The target was a cytochrome c5 family protein from Burkholderiales.

Target sequence: MTKTQSRPSISPQSITAFSPFWCGVTLAALSALTACQQPAEPGPQDEARAEQLRPQSAALAEKYERSCMVCHSRIAANAPLTGFAPAWKARLEKGMETLVRNAQQGLGSMPPGGQCADCTTEELRALVVFMAHDH

Starting nanobody, numbered sequentially along the chain: EVQLVESGGGVVQPGGSLRLSCVASRIDFSGTVLAWYRQTPGNQRDWLATILISGSADYADSVKGRFTVSRDNAKNTVYLQMNSLRPEDTALYYCRDLIKLYWGQGTLVTVSS

All structures and binding outcomes here were computed, and none was tested by experiment.

The first trial changed the binder's Val33 to Trp and Asp58 to Met. Val33, in CDR1, lay against the target's Val129 and His133, while Asp58, in CDR2, hydrogen-bonded to the target's backbone at Met96 and Glu97. Here the substitutions sharply lowered predicted binding, and they were dropped. The binder could not be placed reliably, perhaps because tryptophan crowded the site or methionine could not replace the hydrogen bonds.

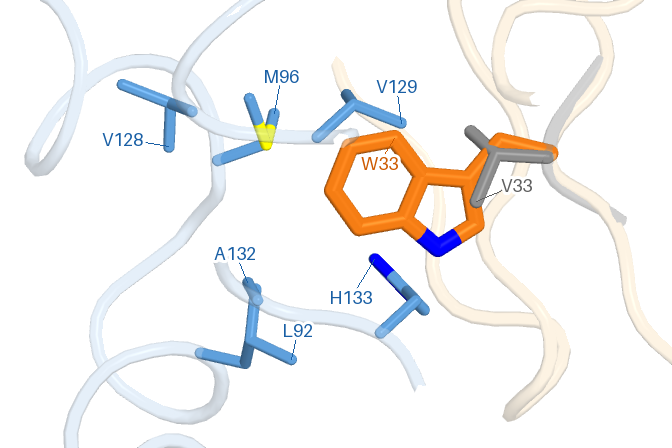
Val33 to Trp, overlaid on the earlier pose near Val129 and His133, with the old side chain gray, the new one orange and target residues blue. The close-ups each come from a single predicted structure, whose polar contacts are dashed; a bond that most other predictions lack is treated as absent in the text.

The second trial changed Ile53 to Ser in CDR2 and Lys100 to Asn in CDR3. The old residues only grazed the target, at His133 and Gln56 respectively. The modelling suggested much poorer binding, so the starting design stayed. No dependable pose emerged, a result that such light contacts did not explain.

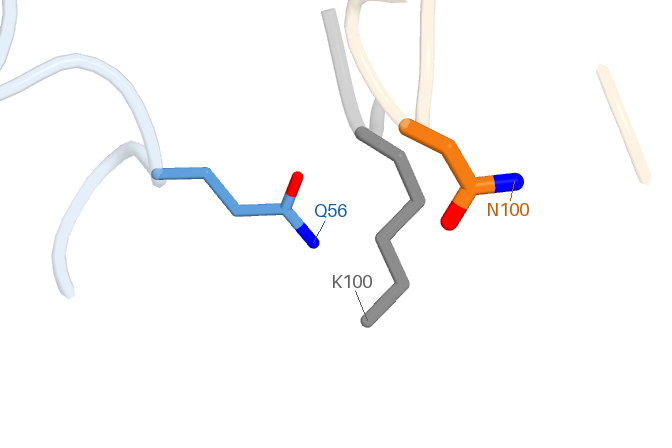
Lys100 to Asn, beside the target's Gln56.

The third trial paired Thr50 to Gly with Ile53 to Leu, both in CDR2, where the old residues brushed the target's Arg125 and His133 respectively. This form was predicted to grip less tightly and was set aside. Neither new residue held a steady contact. Glycine may have loosened the strand, or leucine's different branching may have fitted less well.

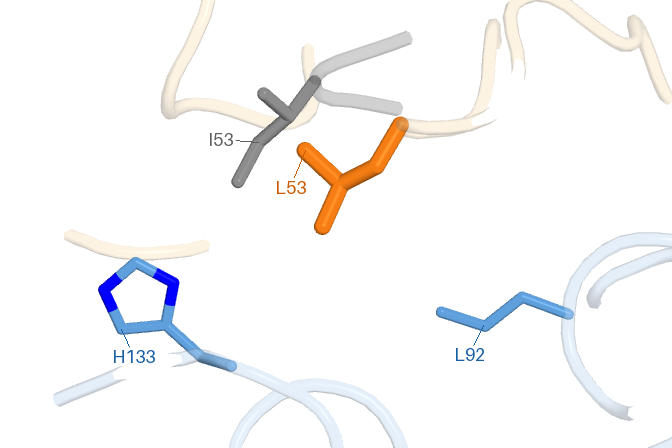
Ile53 to Leu, with the target's Leu92 and His133.

The fourth trial changed Val33 to Leu and, in CDR3, Leu101 to Pro. Val33 rested on the target's Val129 and His133, and Leu101 skimmed its Gln56, Ser57, Leu60 and Ala126. The variant looked like a far worse binder in prediction than the best design so far and was discarded. Its position on the target was uncertain. Enlarging residue 33 may again have caused crowding, though proline could also have distorted CDR3.

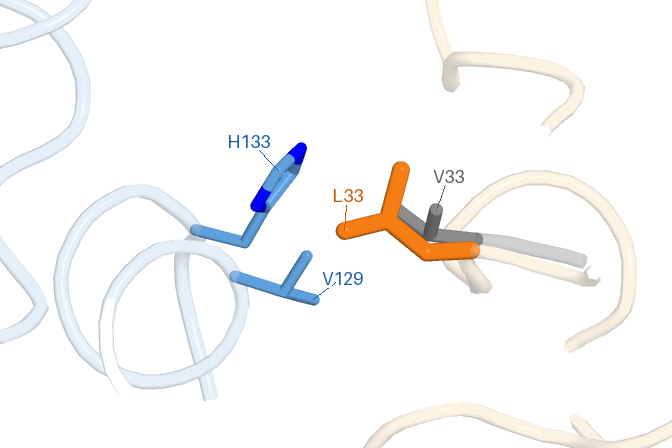
Leu replacing Val33, overlaid on the earlier pose by the target's Val129 and His133.

The fifth trial altered CDR3 with Leu98 to Val and Lys100 to Gln. Leu98 sat against the target's helical Arg125 and Val129, while Lys100 just reached its Gln56. Here computed binding fell steeply, and neither substitution was kept. There was no trustworthy pose, but valine was plausibly too short to span the two helix residues.

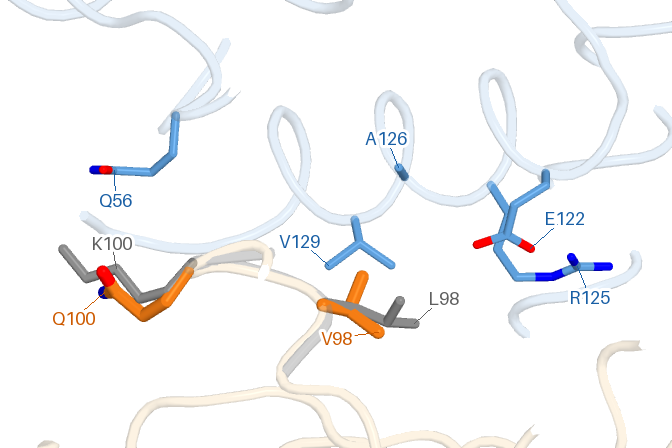
Leu98 to Val and Lys100 to Gln, overlaid on the earlier pose near the target's Gln56, Arg125 and Val129.

The sixth trial, also in CDR3, changed Ile99 to Phe and Leu101 to Ile. Ile99 leaned on the target's His133, and Leu101 lay loosely by its Gln56, Ser57, Leu60 and Ala126. Evaluating the pair suggested much weaker predicted binding, and it was rejected. The complex could not be modelled with confidence. A rigid ring may not have fitted beside His133, although the isoleucine could have contributed too.

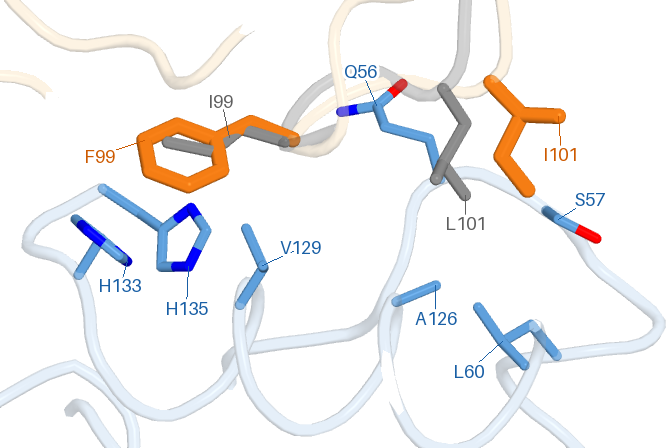
Ile99 to Phe and Leu101 to Ile, overlaid on the earlier pose near the target's Gln56, Ser57, Val129 and His133.

The seventh trial changed Leu98 to Lys and Leu101 to Asn, replacing the binder's contact with the target's Arg125 and Val129 and its faint one around Gln56. This form was expected to hold the target far less tightly and went no further. It had no reliable pose, possibly because lysine brought a positive charge close to Arg125.

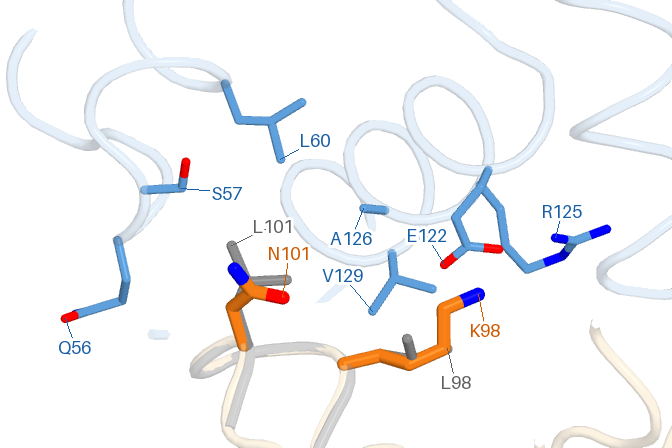
Leu98 to Lys and Leu101 to Asn, overlaid on the earlier pose near the target's Gln56, Ser57, Arg125 and Val129.

The eighth trial combined Thr50 to Asn with Leu98 to Pro. Thr50 had marginal contact with the target's Arg125, and Leu98 covered both Arg125 and Val129. The modelled variant appeared far worse than the best design so far, which remained the starting sequence. No convincing placement was found. Proline may have lacked the reach and restricted the backbone, while asparagine offered little nonpolar surface.

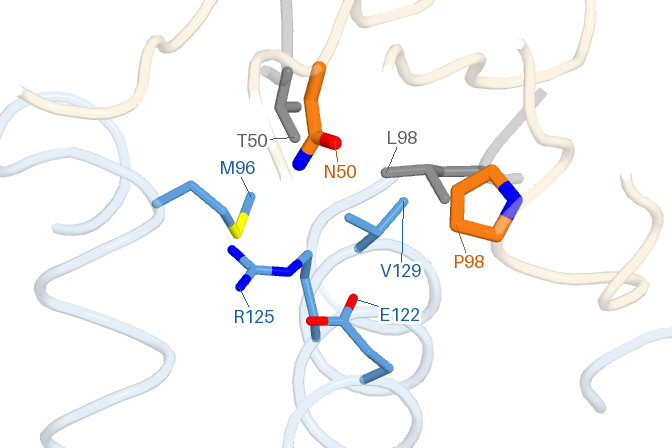
Leu98 to Pro and Thr50 to Asn, with the target's Met96, Arg125 and Val129.

The ninth trial changed Leu98 to Tyr and Leu101 to Asp, at the positions facing the target's Arg125 and Val129 and, more loosely, its Gln56 and Ser57. Here predicted binding dropped heavily, and the pair was abandoned. The pose was again uncertain. Tyrosine may have been too broad against the helix, which left the effect of aspartate unknown.

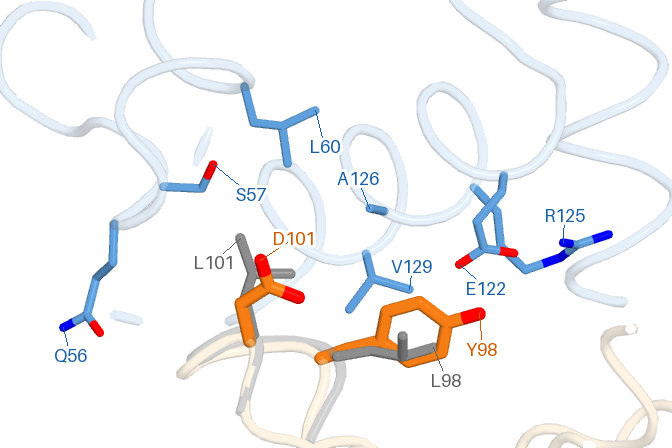
Leu98 to Tyr and Leu101 to Asp, with the target's Gln56, Ser57, Arg125 and Val129.

The tenth trial changed Leu98 to Trp and Ile99 to Tyr, neighbours that together lay over the target's Arg125, Val129 and His133. The calculation suggested far poorer binding, and neither was retained. With no credible pose to inspect, excess bulk from two adjacent aromatic side chains was a reasonable guess.

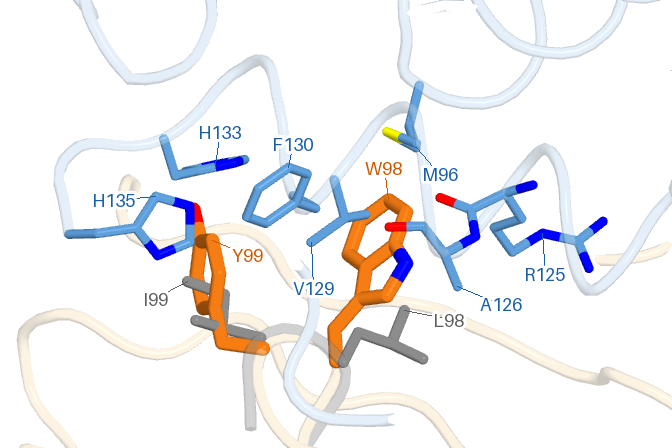
Leu98 to Trp and Ile99 to Tyr, overlaid on the earlier pose near the target's Arg125, Val129 and His133.

The eleventh trial changed Leu98 to Met and Leu101 to Glu. Leu98 was seated on the target's Arg125 and Val129, while Leu101 made glancing contact with its Gln56, Ser57, Leu60 and Ala126. This form was predicted to grip much more tightly and became the best design so far.

Met98 preserved both helix contacts. Glu101 lay against the target's Gln56 and hydrogen-bonded to the backbone of Gln56 and Ser57, and the binder's Leu52 picked up the target's Leu92. A carboxylate suits exposed backbone NH groups in a loop, so glutamate probably turned a loose contact into an anchor, while flexible methionine adapted to the helix. Neither substitution was tried alone, so the credit could not be divided.

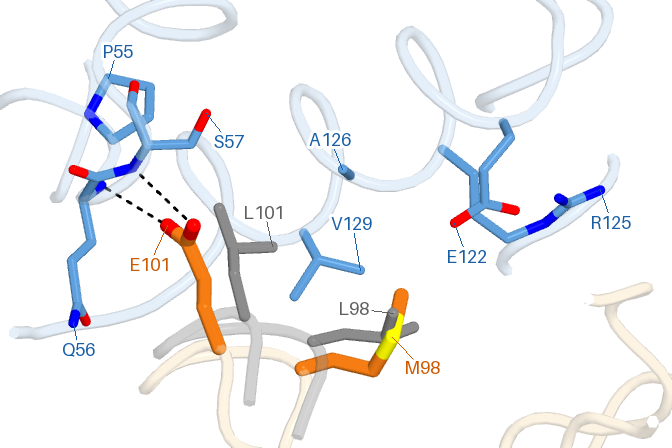
Leu101 to Glu and Leu98 to Met, with the target's Gln56, Ser57, Arg125 and Val129.

The twelfth trial, built on that design, changed Ile53 to Gln and Ile99 to His. Both isoleucines met the target's His133, the first only lightly. In prediction, the variant looked far weaker than the best design so far and was dropped. It lacked a dependable pose, perhaps because the histidine ring of the target was better served by aliphatic neighbours than by polar ones.

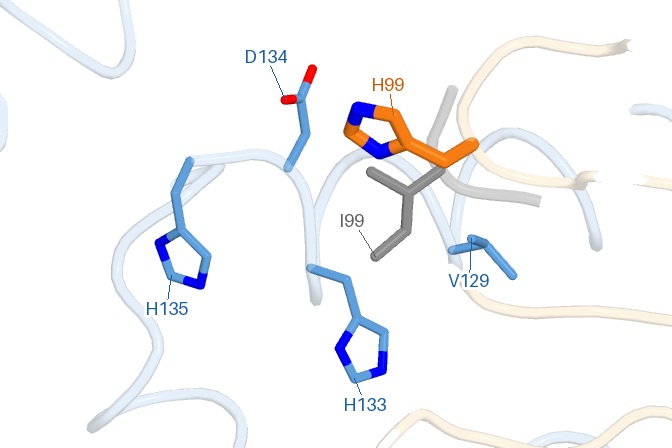
Ile99 to His, with the target's Val129, His133, Asp134 and His135.

The thirteenth trial changed Asp58 to Thr and, in CDR3, Arg96 to Ser. The binder's Asp58 hydrogen-bonded to the backbone of the target's Met96 and touched Glu97, while the binder's Arg96 formed a salt bridge with the target's Glu122. Here the pair greatly reduced computed binding and was not kept. The binder could not be positioned confidently, probably because polar anchors on two target helices were disturbed at once.

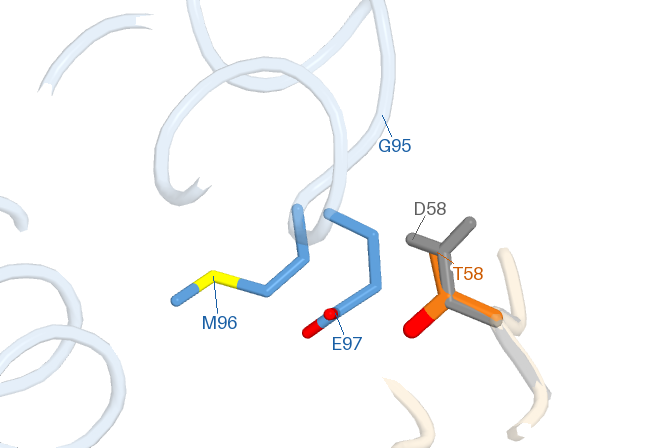
Asp58 to Thr, overlaid on the earlier pose near the target's Gly95, Met96 and Glu97.

The fourteenth trial changed Leu52 to Thr and Asp58 to Gly in CDR2. Leu52 nestled against the target's Leu92 and Met96, and Asp58 bonded to the Met96 backbone. The prediction suggested poorer binding, so both were left behind. Thr52 only brushed Met96, and Gly58 made no lasting contact. The smaller residues apparently gave up both nonpolar cover and a hydrogen bond.

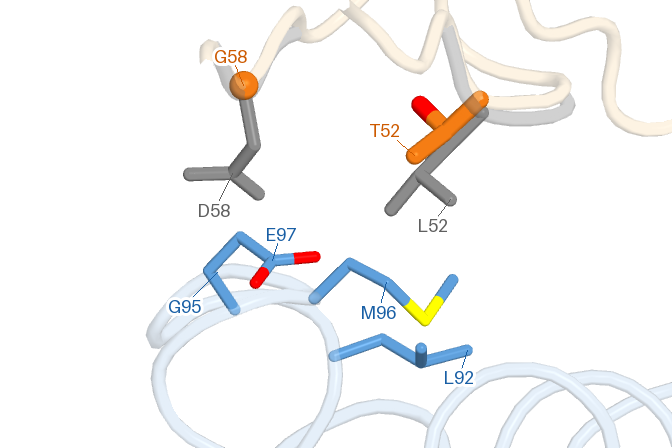
Asp58 to Gly and Leu52 to Thr, with the target's Leu92, Gly95, Met96 and Glu97.

The fifteenth trial changed Thr50 to Leu and Lys100 to Asn, residues that just touched the target's Arg125 and Gln56 respectively. This form was modelled as gripping more tightly and became the best design so far, alongside the retained Met98 and Glu101.

Leu50 settled against the target's Met96, as did the binder's Trp47, while Asn100 still only grazed Gln56. The backbone of the binder's Gly31 gained a hydrogen bond to the target's His133. Val33 now rested on Val129 without His133, and Leu52 lost its hold on Leu92 and Met96. Nonpolar cover of Met96 from position 50 was the likeliest benefit, though it was not isolated. Since Asn100 was tolerated here, Ser53 became the stronger suspect in the second trial, allowing for the different background.

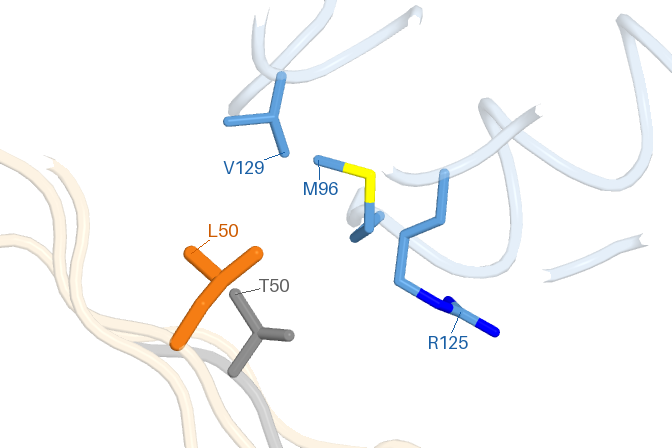
Thr50 to Leu, with the target's Met96, Arg125 and Val129.

The sixteenth trial changed Thr32 to Lys in CDR1 and Leu50 to Val. Thr32 skimmed the target's His133, and Leu50 lay on its Met96. The variant was predicted to be a much worse binder than the best design so far and was discarded. Val50 still reached Met96, but Lys32 had no steady contact. The binder's Leu52 regained the target's Leu92, while Ile99 lost a contact with Val129. The binder may have shifted, but these contacts did not explain so large a decline.

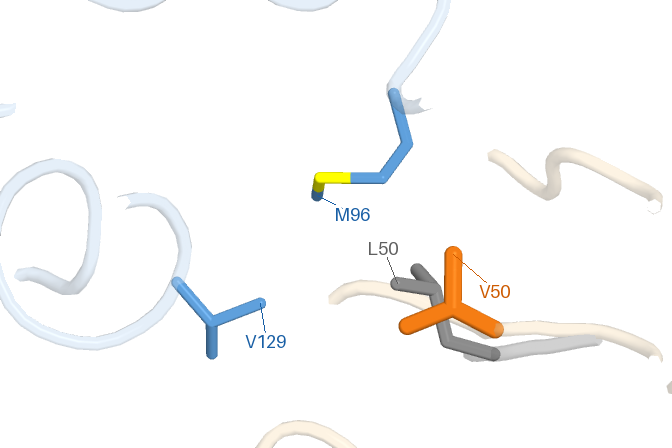
Leu50 to Val, with the target's Met96 and Val129.

The seventeenth trial changed Ile53 to Arg and Asp58 to Ile. Ile53 by then lay firmly against the target's His133, and Asp58 touched its Gly95 and hydrogen-bonded to the Met96 backbone. Here the substitutions lowered predicted binding and were not adopted. Arg53 kept His133 and bonded to the target's backbone at Asp134, Ile58 met Leu92, and Val33 recovered His133. However, both the Met96 hydrogen bond and Leu50's contact with Met96 disappeared, which probably outweighed the additions.

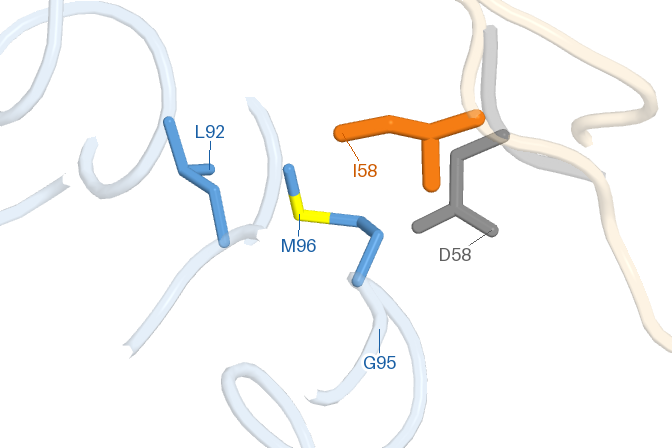
Asp58 to Ile, with the target's Leu92, Gly95 and Met96.

The best design overall came from the fifteenth trial and carried Thr50 to Leu, Leu98 to Met, Lys100 to Asn and Leu101 to Glu. Its interface was modelled with confidence, and its predicted binding was far better than that of the start.

Final sequence: EVQLVESGGGVVQPGGSLRLSCVASRIDFSGTVLAWYRQTPGNQRDWLALILISGSADYADSVKGRFTVSRDNAKNTVYLQMNSLRPEDTALYYCRDMINEYWGQGTLVTVSS

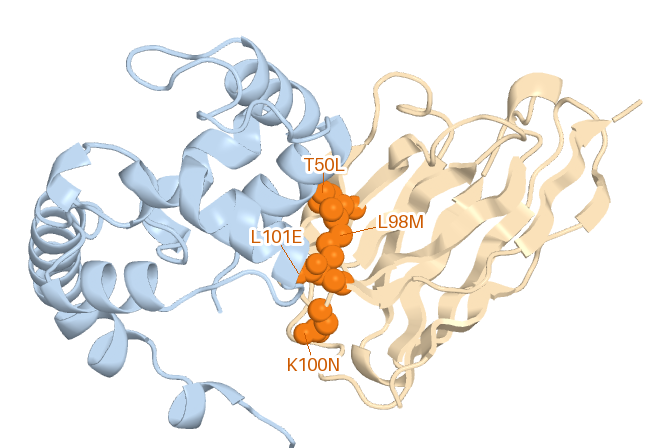
The final complex, with the target pale blue, the binder pale orange and the side chains that differ from the start as orange spheres.

The predictions favored a binder with moderately sized nonpolar side chains in the middle of the interface. The binder's Met98, Ile99, Val33 and Ile53 covered the target's Arg125, Val129 and His133, while Leu50 and the framework's Trp47 covered its Met96. Around these, the models favored precise polar partners: Glu101 for the target's Gln56 and Ser57 loop, Asp58 for its Met96 backbone, Tyr37 for Glu122 and the Gly31 backbone for His133. The binder's Arg96 was also worth keeping, although its earlier salt bridge was not among the final contacts. The binder's Asp61 made a backbone hydrogen bond to the target's Glu97 but placed like charges close together, a possible weakness left untested.

The predictions disfavored larger residues at binder position 33, rings at 98 or 99, a short or positively charged residue at 98, and every replacement tried for Ile53 or Asp58. Because all substitutions came in pairs, each of these cautions remained an inference.